# Designing a minibinder against dodecin

Dodecin is a small flavin-binding protein that assembles into twelve-subunit shells. The site considered here is a strand edge, together with the neighbouring sheet surface, nearby loops and the start of a helix.

Target sequence: MSAHIYKKLEIVGSSATSIEEAVNNAVAKAAETIRNIRWVELVETRCHVENQKIAYWQVTCKIGFTLDEN

Starting binder, 78 residues: DDDDDEDDDAAELRRQLRLAERVAKELASLVPSPVAEIVIRFALSPDGELTLTFKIQTDDGRITITIDENGVEIEIEN

The binder's first strand pairs with the target's edge: Ala36, Ile38 and Ile40 form backbone hydrogen bonds with target Val49, Cys47 and Thr45, respectively. Its first helix lies alongside, against target Ile19, Glu20 and Trp57. Residues belong to the binder unless marked as the target's.

Each mutant is built from and compared with the best design so far, called the reference. All structures and outcomes are computed predictions, and none is confirmed by experiment.

1. What happens on changing alanine 24 to glycine in the helix, with glutamate 37 to leucine, isoleucine 40 to asparagine and arginine 41 to alanine in the strand? Prediction: The mutant ranks far lower. It has no reliable placement on the target. In the reference, Ala24 and Ile40 rest against target Trp57 and Thr45, while Glu37 and Arg41 form salt bridges with target Arg46 and Glu44. Losing any of these could contribute.

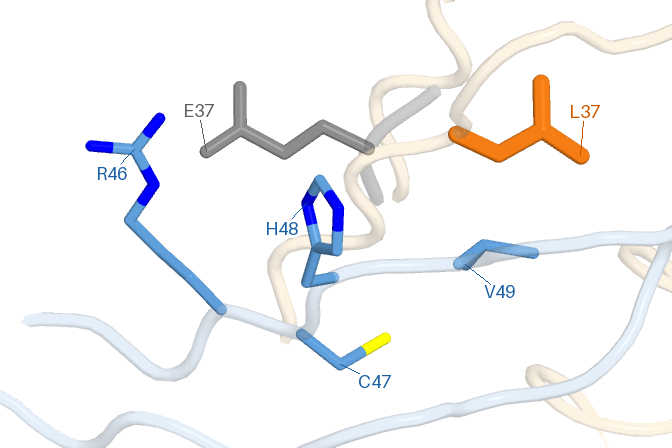
Glutamate 37 to leucine, with the old side chain gray, the new one orange, and target Arg46, Cys47, His48 and Val49 blue. Here and below, any dashes link polar atoms that lie close in one sampled model; the text goes by what most predictions agree on, which may be fewer bonds.

2. What about glutamate 21 to leucine in the helix, plus glutamate 37 to leucine, isoleucine 40 to arginine and arginine 41 to glutamate? Prediction: Modelled binding is far weaker. No dependable complex emerges. Leucine cannot reproduce Glu21's hydrogen bond to the backbone of target Ile19, and Glu41 may repel target Glu44, but the four effects cannot be separated.

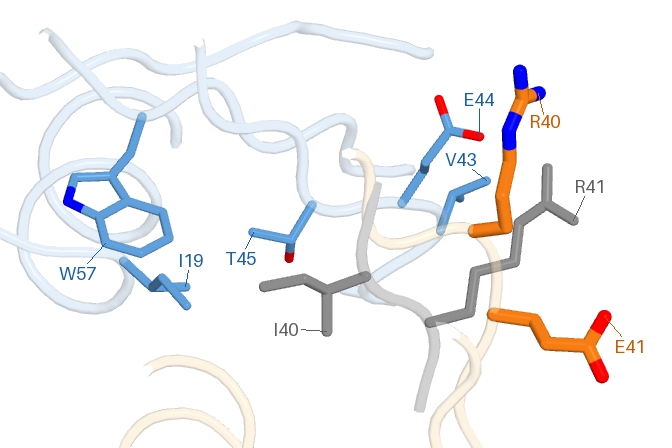
Isoleucine 40 to arginine and arginine 41 to glutamate, overlaid on the reference pose near target Glu44 and Thr45.

3. How does glutamate 21 to leucine fare with isoleucine 38 to leucine in the strand? Prediction: This pair ranks lower. Ile38 originally nestles against target Cys47 and Val49, where leucine's different branching might fit less well. With the mutant's placement uncertain, the change at 21 could equally be responsible.

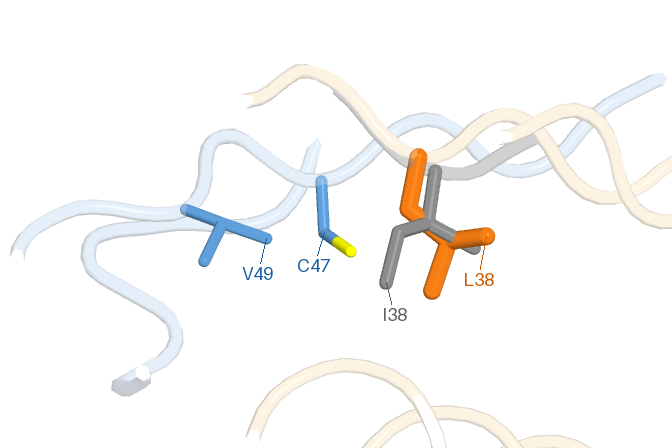
Isoleucine 38 to leucine beside target Cys47 and Val49.

4. What follows from glutamate 21 to aspartate, alanine 28 to glutamine and serine 29 to alanine in the helix, with phenylalanine 42 to isoleucine in the strand? Prediction: The mutant is predicted to bind worse. Its docking is unresolved. Aspartate may not reproduce Glu21's hydrogen bond, and glutamine may crowd the spot where Ala28 meets target Val49. Ser29 and Phe42 only graze the target in the reference.

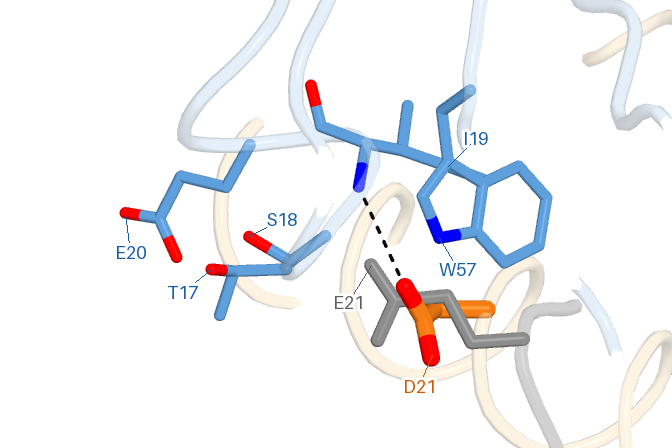
Glutamate 21 to aspartate near target Ser18, Ile19 and Trp57.

5. And arginine 14 to asparagine with glutamate 21 to leucine, both in the helix? Prediction: The ranking is far lower. No trustworthy arrangement is found. The changes remove the side chains behind two polar links, a salt bridge to target Glu20 and the hydrogen bond to target Ile19, which plausibly unseats the helix.

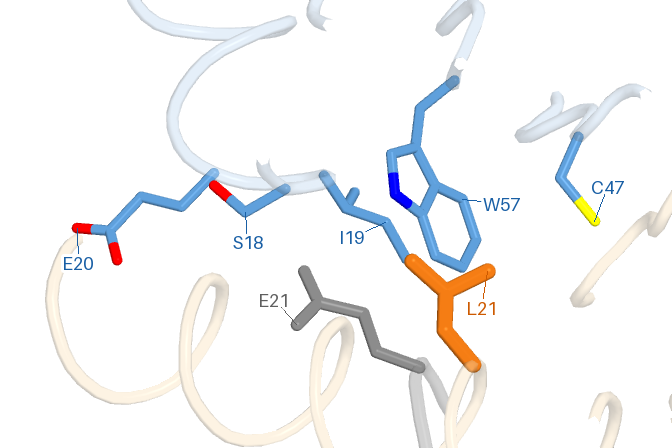
Glutamate 21 to leucine, overlaid on the reference pose near target Ser18, Ile19 and Trp57.

6. What does glutamate 21 to phenylalanine do alone? Prediction: Computed binding is far weaker. This single change leaves the binder without a convincing placement. Glu21 fits among target Ser18, Ile19 and Trp57, and a rigid ring probably overfills that space while offering the target backbone no hydrogen-bond partner.

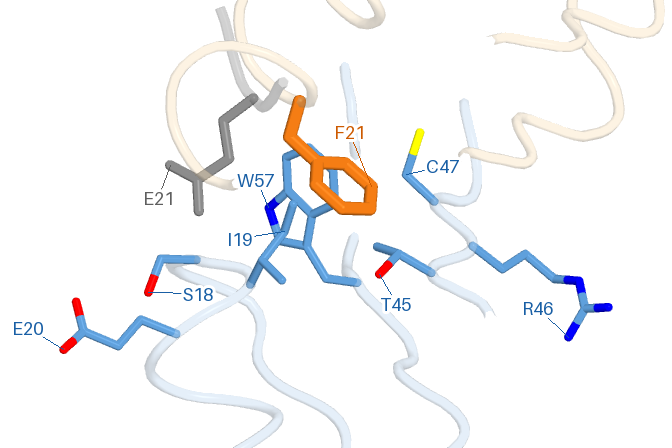
Glutamate 21 to phenylalanine, overlaid on the reference pose near target Ser18, Ile19 and Trp57.

7. How do arginine 14 to isoleucine and isoleucine 40 to leucine compare with the reference? Prediction: The mutant ranks about the same, so the starting design remains the reference. Leu40 keeps the backbone bond and packing with target Thr45. Ile14 gives up the salt bridge to target Glu20, but Arg18, one helical turn along, forms one and may compensate.

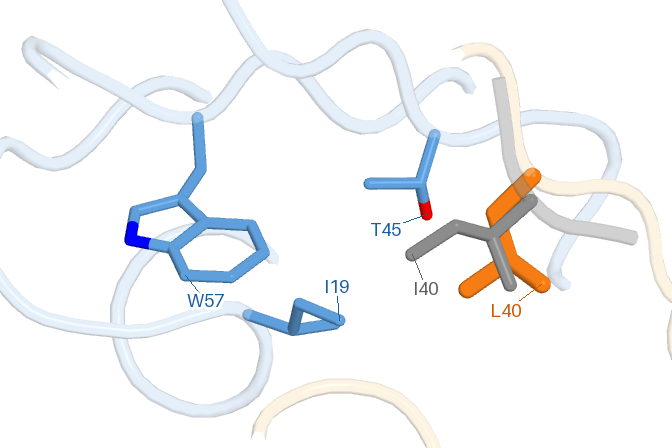
Isoleucine 40 to leucine beside target Ile19, Thr45 and Trp57.

8. What comes of leucine 17 to methionine and glutamate 21 to threonine in the helix? Prediction: The mutant is predicted to bind better and becomes the reference. Flexible Met17 retains contact with target Ile19 and Glu20 and also reaches the hydrophobic target residues Val23 and Leu42. Compact Thr21 preserves the hydrogen bond to target Ile19 and removes a negative charge near target Glu20, which gains a salt bridge from Arg18. Either change, or both, could supply the benefit.

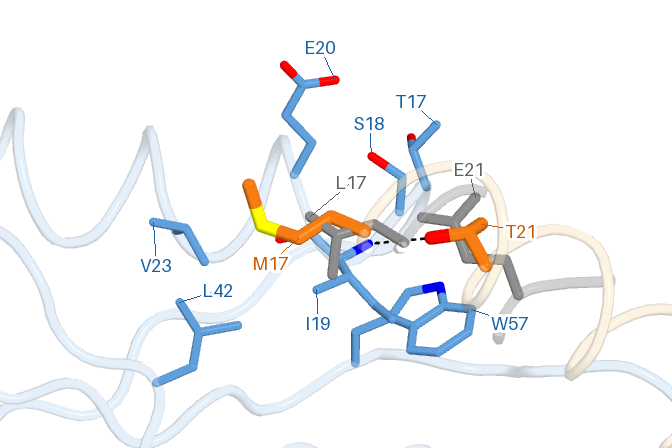
Glutamate 21 to threonine and leucine 17 to methionine among target Ile19, Glu20, Val23, Leu42 and Trp57.

9. What is the effect of serine 29 to lysine, late in the helix? Prediction: It ranks higher and is carried forward. Both side chains only brush target Gln52, so direct contact does not explain the gain. Nearby, the backbones of Val31 and Pro34 gain hydrogen bonds to target Gln52 and Asn51, while Val35 loses its packing against target Val49. Lysine may help indirectly by settling the loop after the helix.

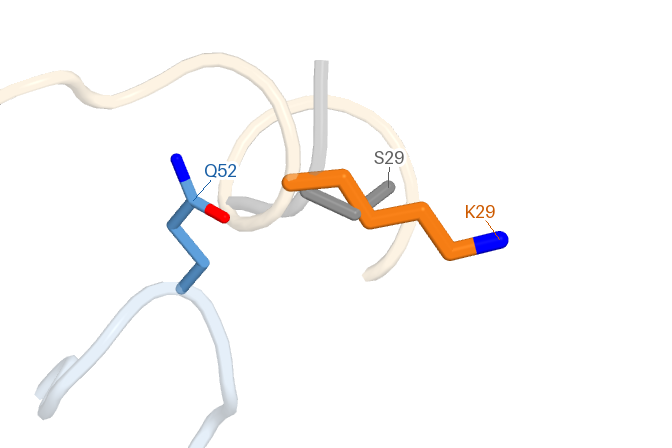
Serine 29 to lysine beside target Gln52.

10. What if threonine 21 to alanine accompanies isoleucine 38 to methionine? Prediction: Binding is expected to be weaker. Met38 keeps the same contacts with target Cys47 and Val49. Ala21 touches target Ile19 and Trp57 but has no hydroxyl to bond with the target backbone. That loss is a likely cause, though methionine may share the cost.

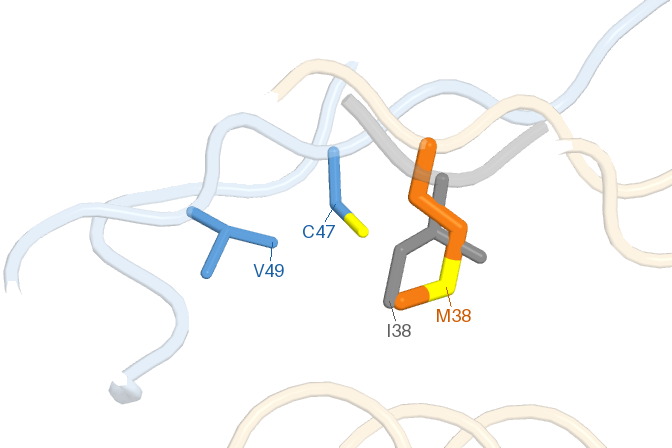
Isoleucine 38 to methionine beside target Cys47 and Val49.

11. How does the strand respond to valine 39 to asparagine and isoleucine 40 to tyrosine? Prediction: This mutant ranks far lower. Local contacts persist, and Tyr40 even reaches target Cys47, yet Arg14 and Arg18 both lose their salt bridges to target Glu20. The larger ring may displace the helix, or asparagine may support the strand less well than valine.

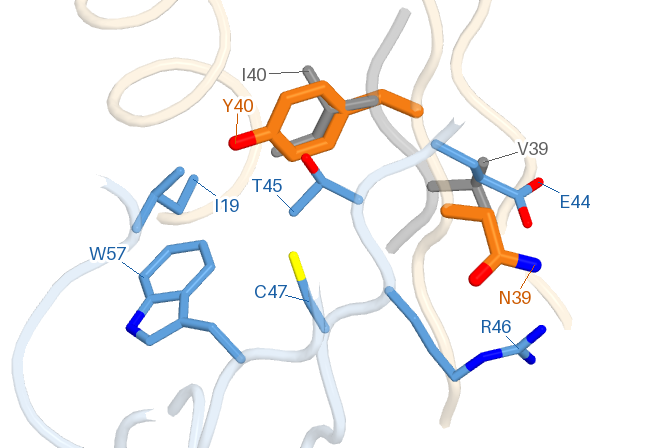
Isoleucine 40 to tyrosine and valine 39 to asparagine along target Glu44, Thr45, Arg46 and Cys47.

12. What about proline 34 to aspartate, in the loop before the strand? Prediction: The ranking is essentially unchanged, and proline stays. Both residues bond to target Asn51 backbone to backbone, which may be why this side-chain swap matters little.

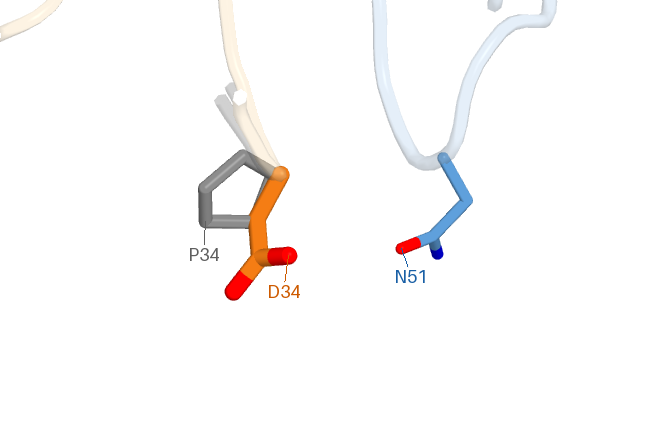
Proline 34 to aspartate beside target Asn51.

13. Where does alanine 36 to valine, early in the strand, leave the design? Prediction: It is predicted to bind worse. The backbone bond to target Val49 survives, and Val35 regains its packing there, but the loop's bonds to target Asn51 and Gln52 disappear. Valine usually suits strands, yet here its bulk seems to shift the adjoining loop.

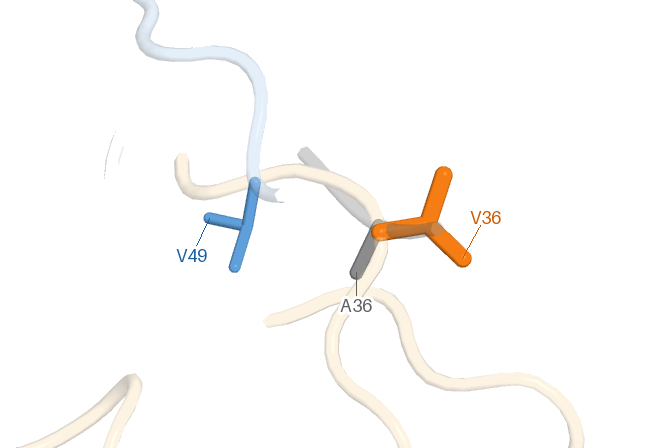
Alanine 36 to valine beside target Val49.

14. What results from combining arginine 18 to alanine, proline 34 to alanine, glutamate 37 to lysine and valine 39 to leucine? Prediction: The combination ranks lower. Salt bridges from 18 to target Glu20 and from 37 to target Arg46 vanish, and Leu39 lacks valine's contact with target Glu44. Ala34 keeps the loop's bond to target Asn51. Poorer charge pairing is a reasonable explanation, although no change is isolated.

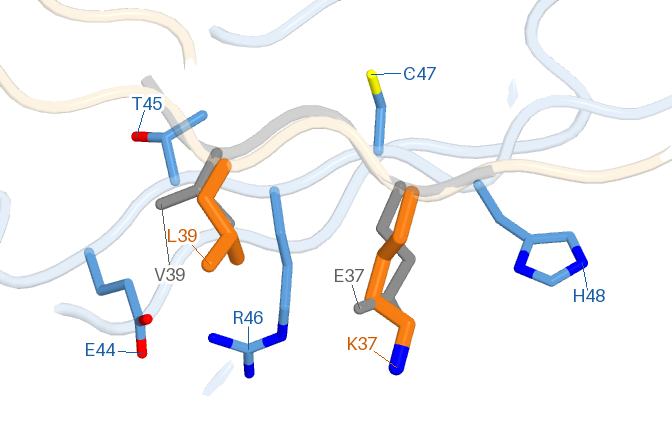
Valine 39 to leucine and glutamate 37 to lysine along target Glu44, Arg46, Cys47 and His48.

15. How do arginine 14 to leucine and lysine 29 to methionine play out in the helix? Prediction: Modelled binding is weaker. Leu14 still lies against target Glu20 but cannot pair with its charge, although Thr21 gains a hydrogen bond there. Met29, like lysine, hardly meets target Gln52. Since mutant 7 tolerates losing Arg14, the cost could also lie at 29.

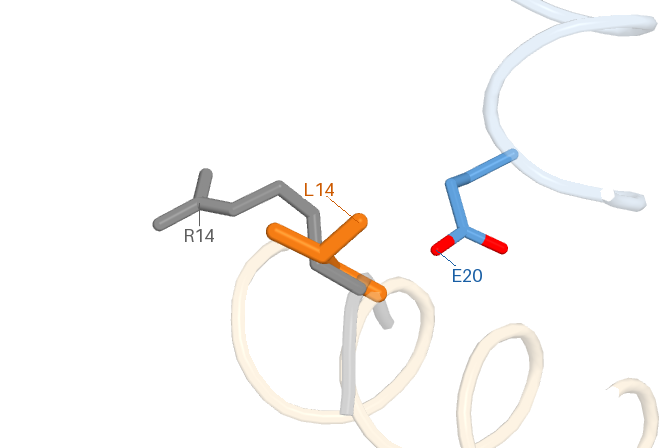
Arginine 14 to leucine beside target Glu20.

16. What happens with aspartate 1 to asparagine and aspartate 4 to leucine at the N-terminus, plus valine 35 to threonine and phenylalanine 42 to isoleucine in the strand? Prediction: The mutant ranks higher, and all four changes are kept. Thr35 sits against target His48, whereas valine only skims target Val49, and Arg18 adds packing with target Glu20. Ile42 loses most of phenylalanine's contact with target Leu42, and positions 1 and 4 have no lasting contact before or after. Polar, strand-friendly threonine may suit the histidine, but it cannot be credited alone.

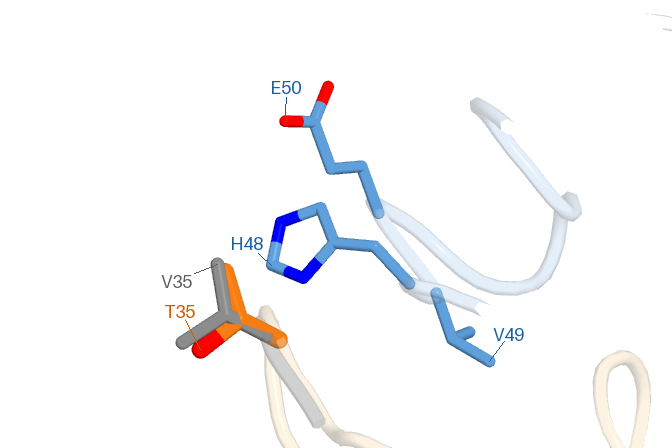
Valine 35 to threonine beside target His48, Val49 and Glu50.

The best design is mutant 16, which also carries the changes of mutants 8 and 9. It ranks far higher than the start, and its interface is predicted with confidence.

Final sequence: NDDLDEDDDAAELRRQMRLATRVAKELAKLVPSPTAEIVIRIALSPDGELTLTFKIQTDDGRITITIDENGVEIEIEN

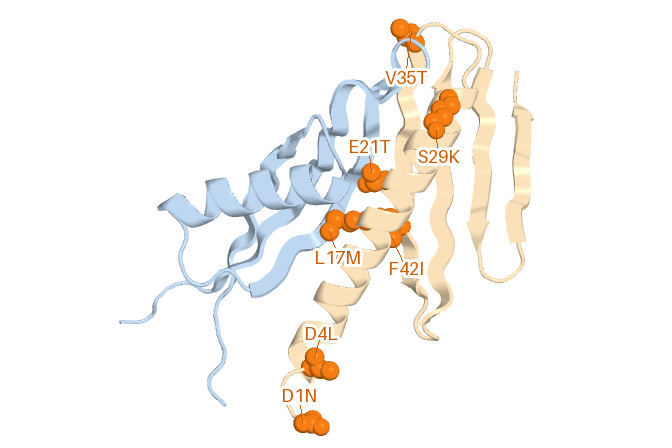
The final complex, with the target pale blue, the binder pale orange and the side chains that differ from the start as orange spheres.

Against this target, the predictions favor a paired strand supported by a closely fitted helix. Positions 36, 38 and 40 supply the backbone pairing, with small alanine preferred at 36 and isoleucine retained at 38 and 40, though leucine appears tolerable at 40. Val39 lies against target Arg46, and polar Thr35 and Glu37 meet target His48, with Glu37 now hydrogen-bonding there in place of its earlier salt bridge. The backbones of loop residues 31 and 34 reach target Gln52 and Asn51, apparently helped by lysine at 29.

On the helix, the favored pattern is a flexible hydrophobic side chain at 17, a residue at 21 that can hydrogen-bond to the backbone of target Ile19, such as threonine, and arginines at 14 and 18 beside target Glu20. Alanines at 24 and 28 fit against target Trp57 and Val49.

The predictions argue most directly against phenylalanine at 21 and valine at 36. Combined changes also suggest avoiding other nonpolar residues at 21, polar or bulky residues at 40, a positive charge at 37, and anything that leaves target Glu20 without a charged partner.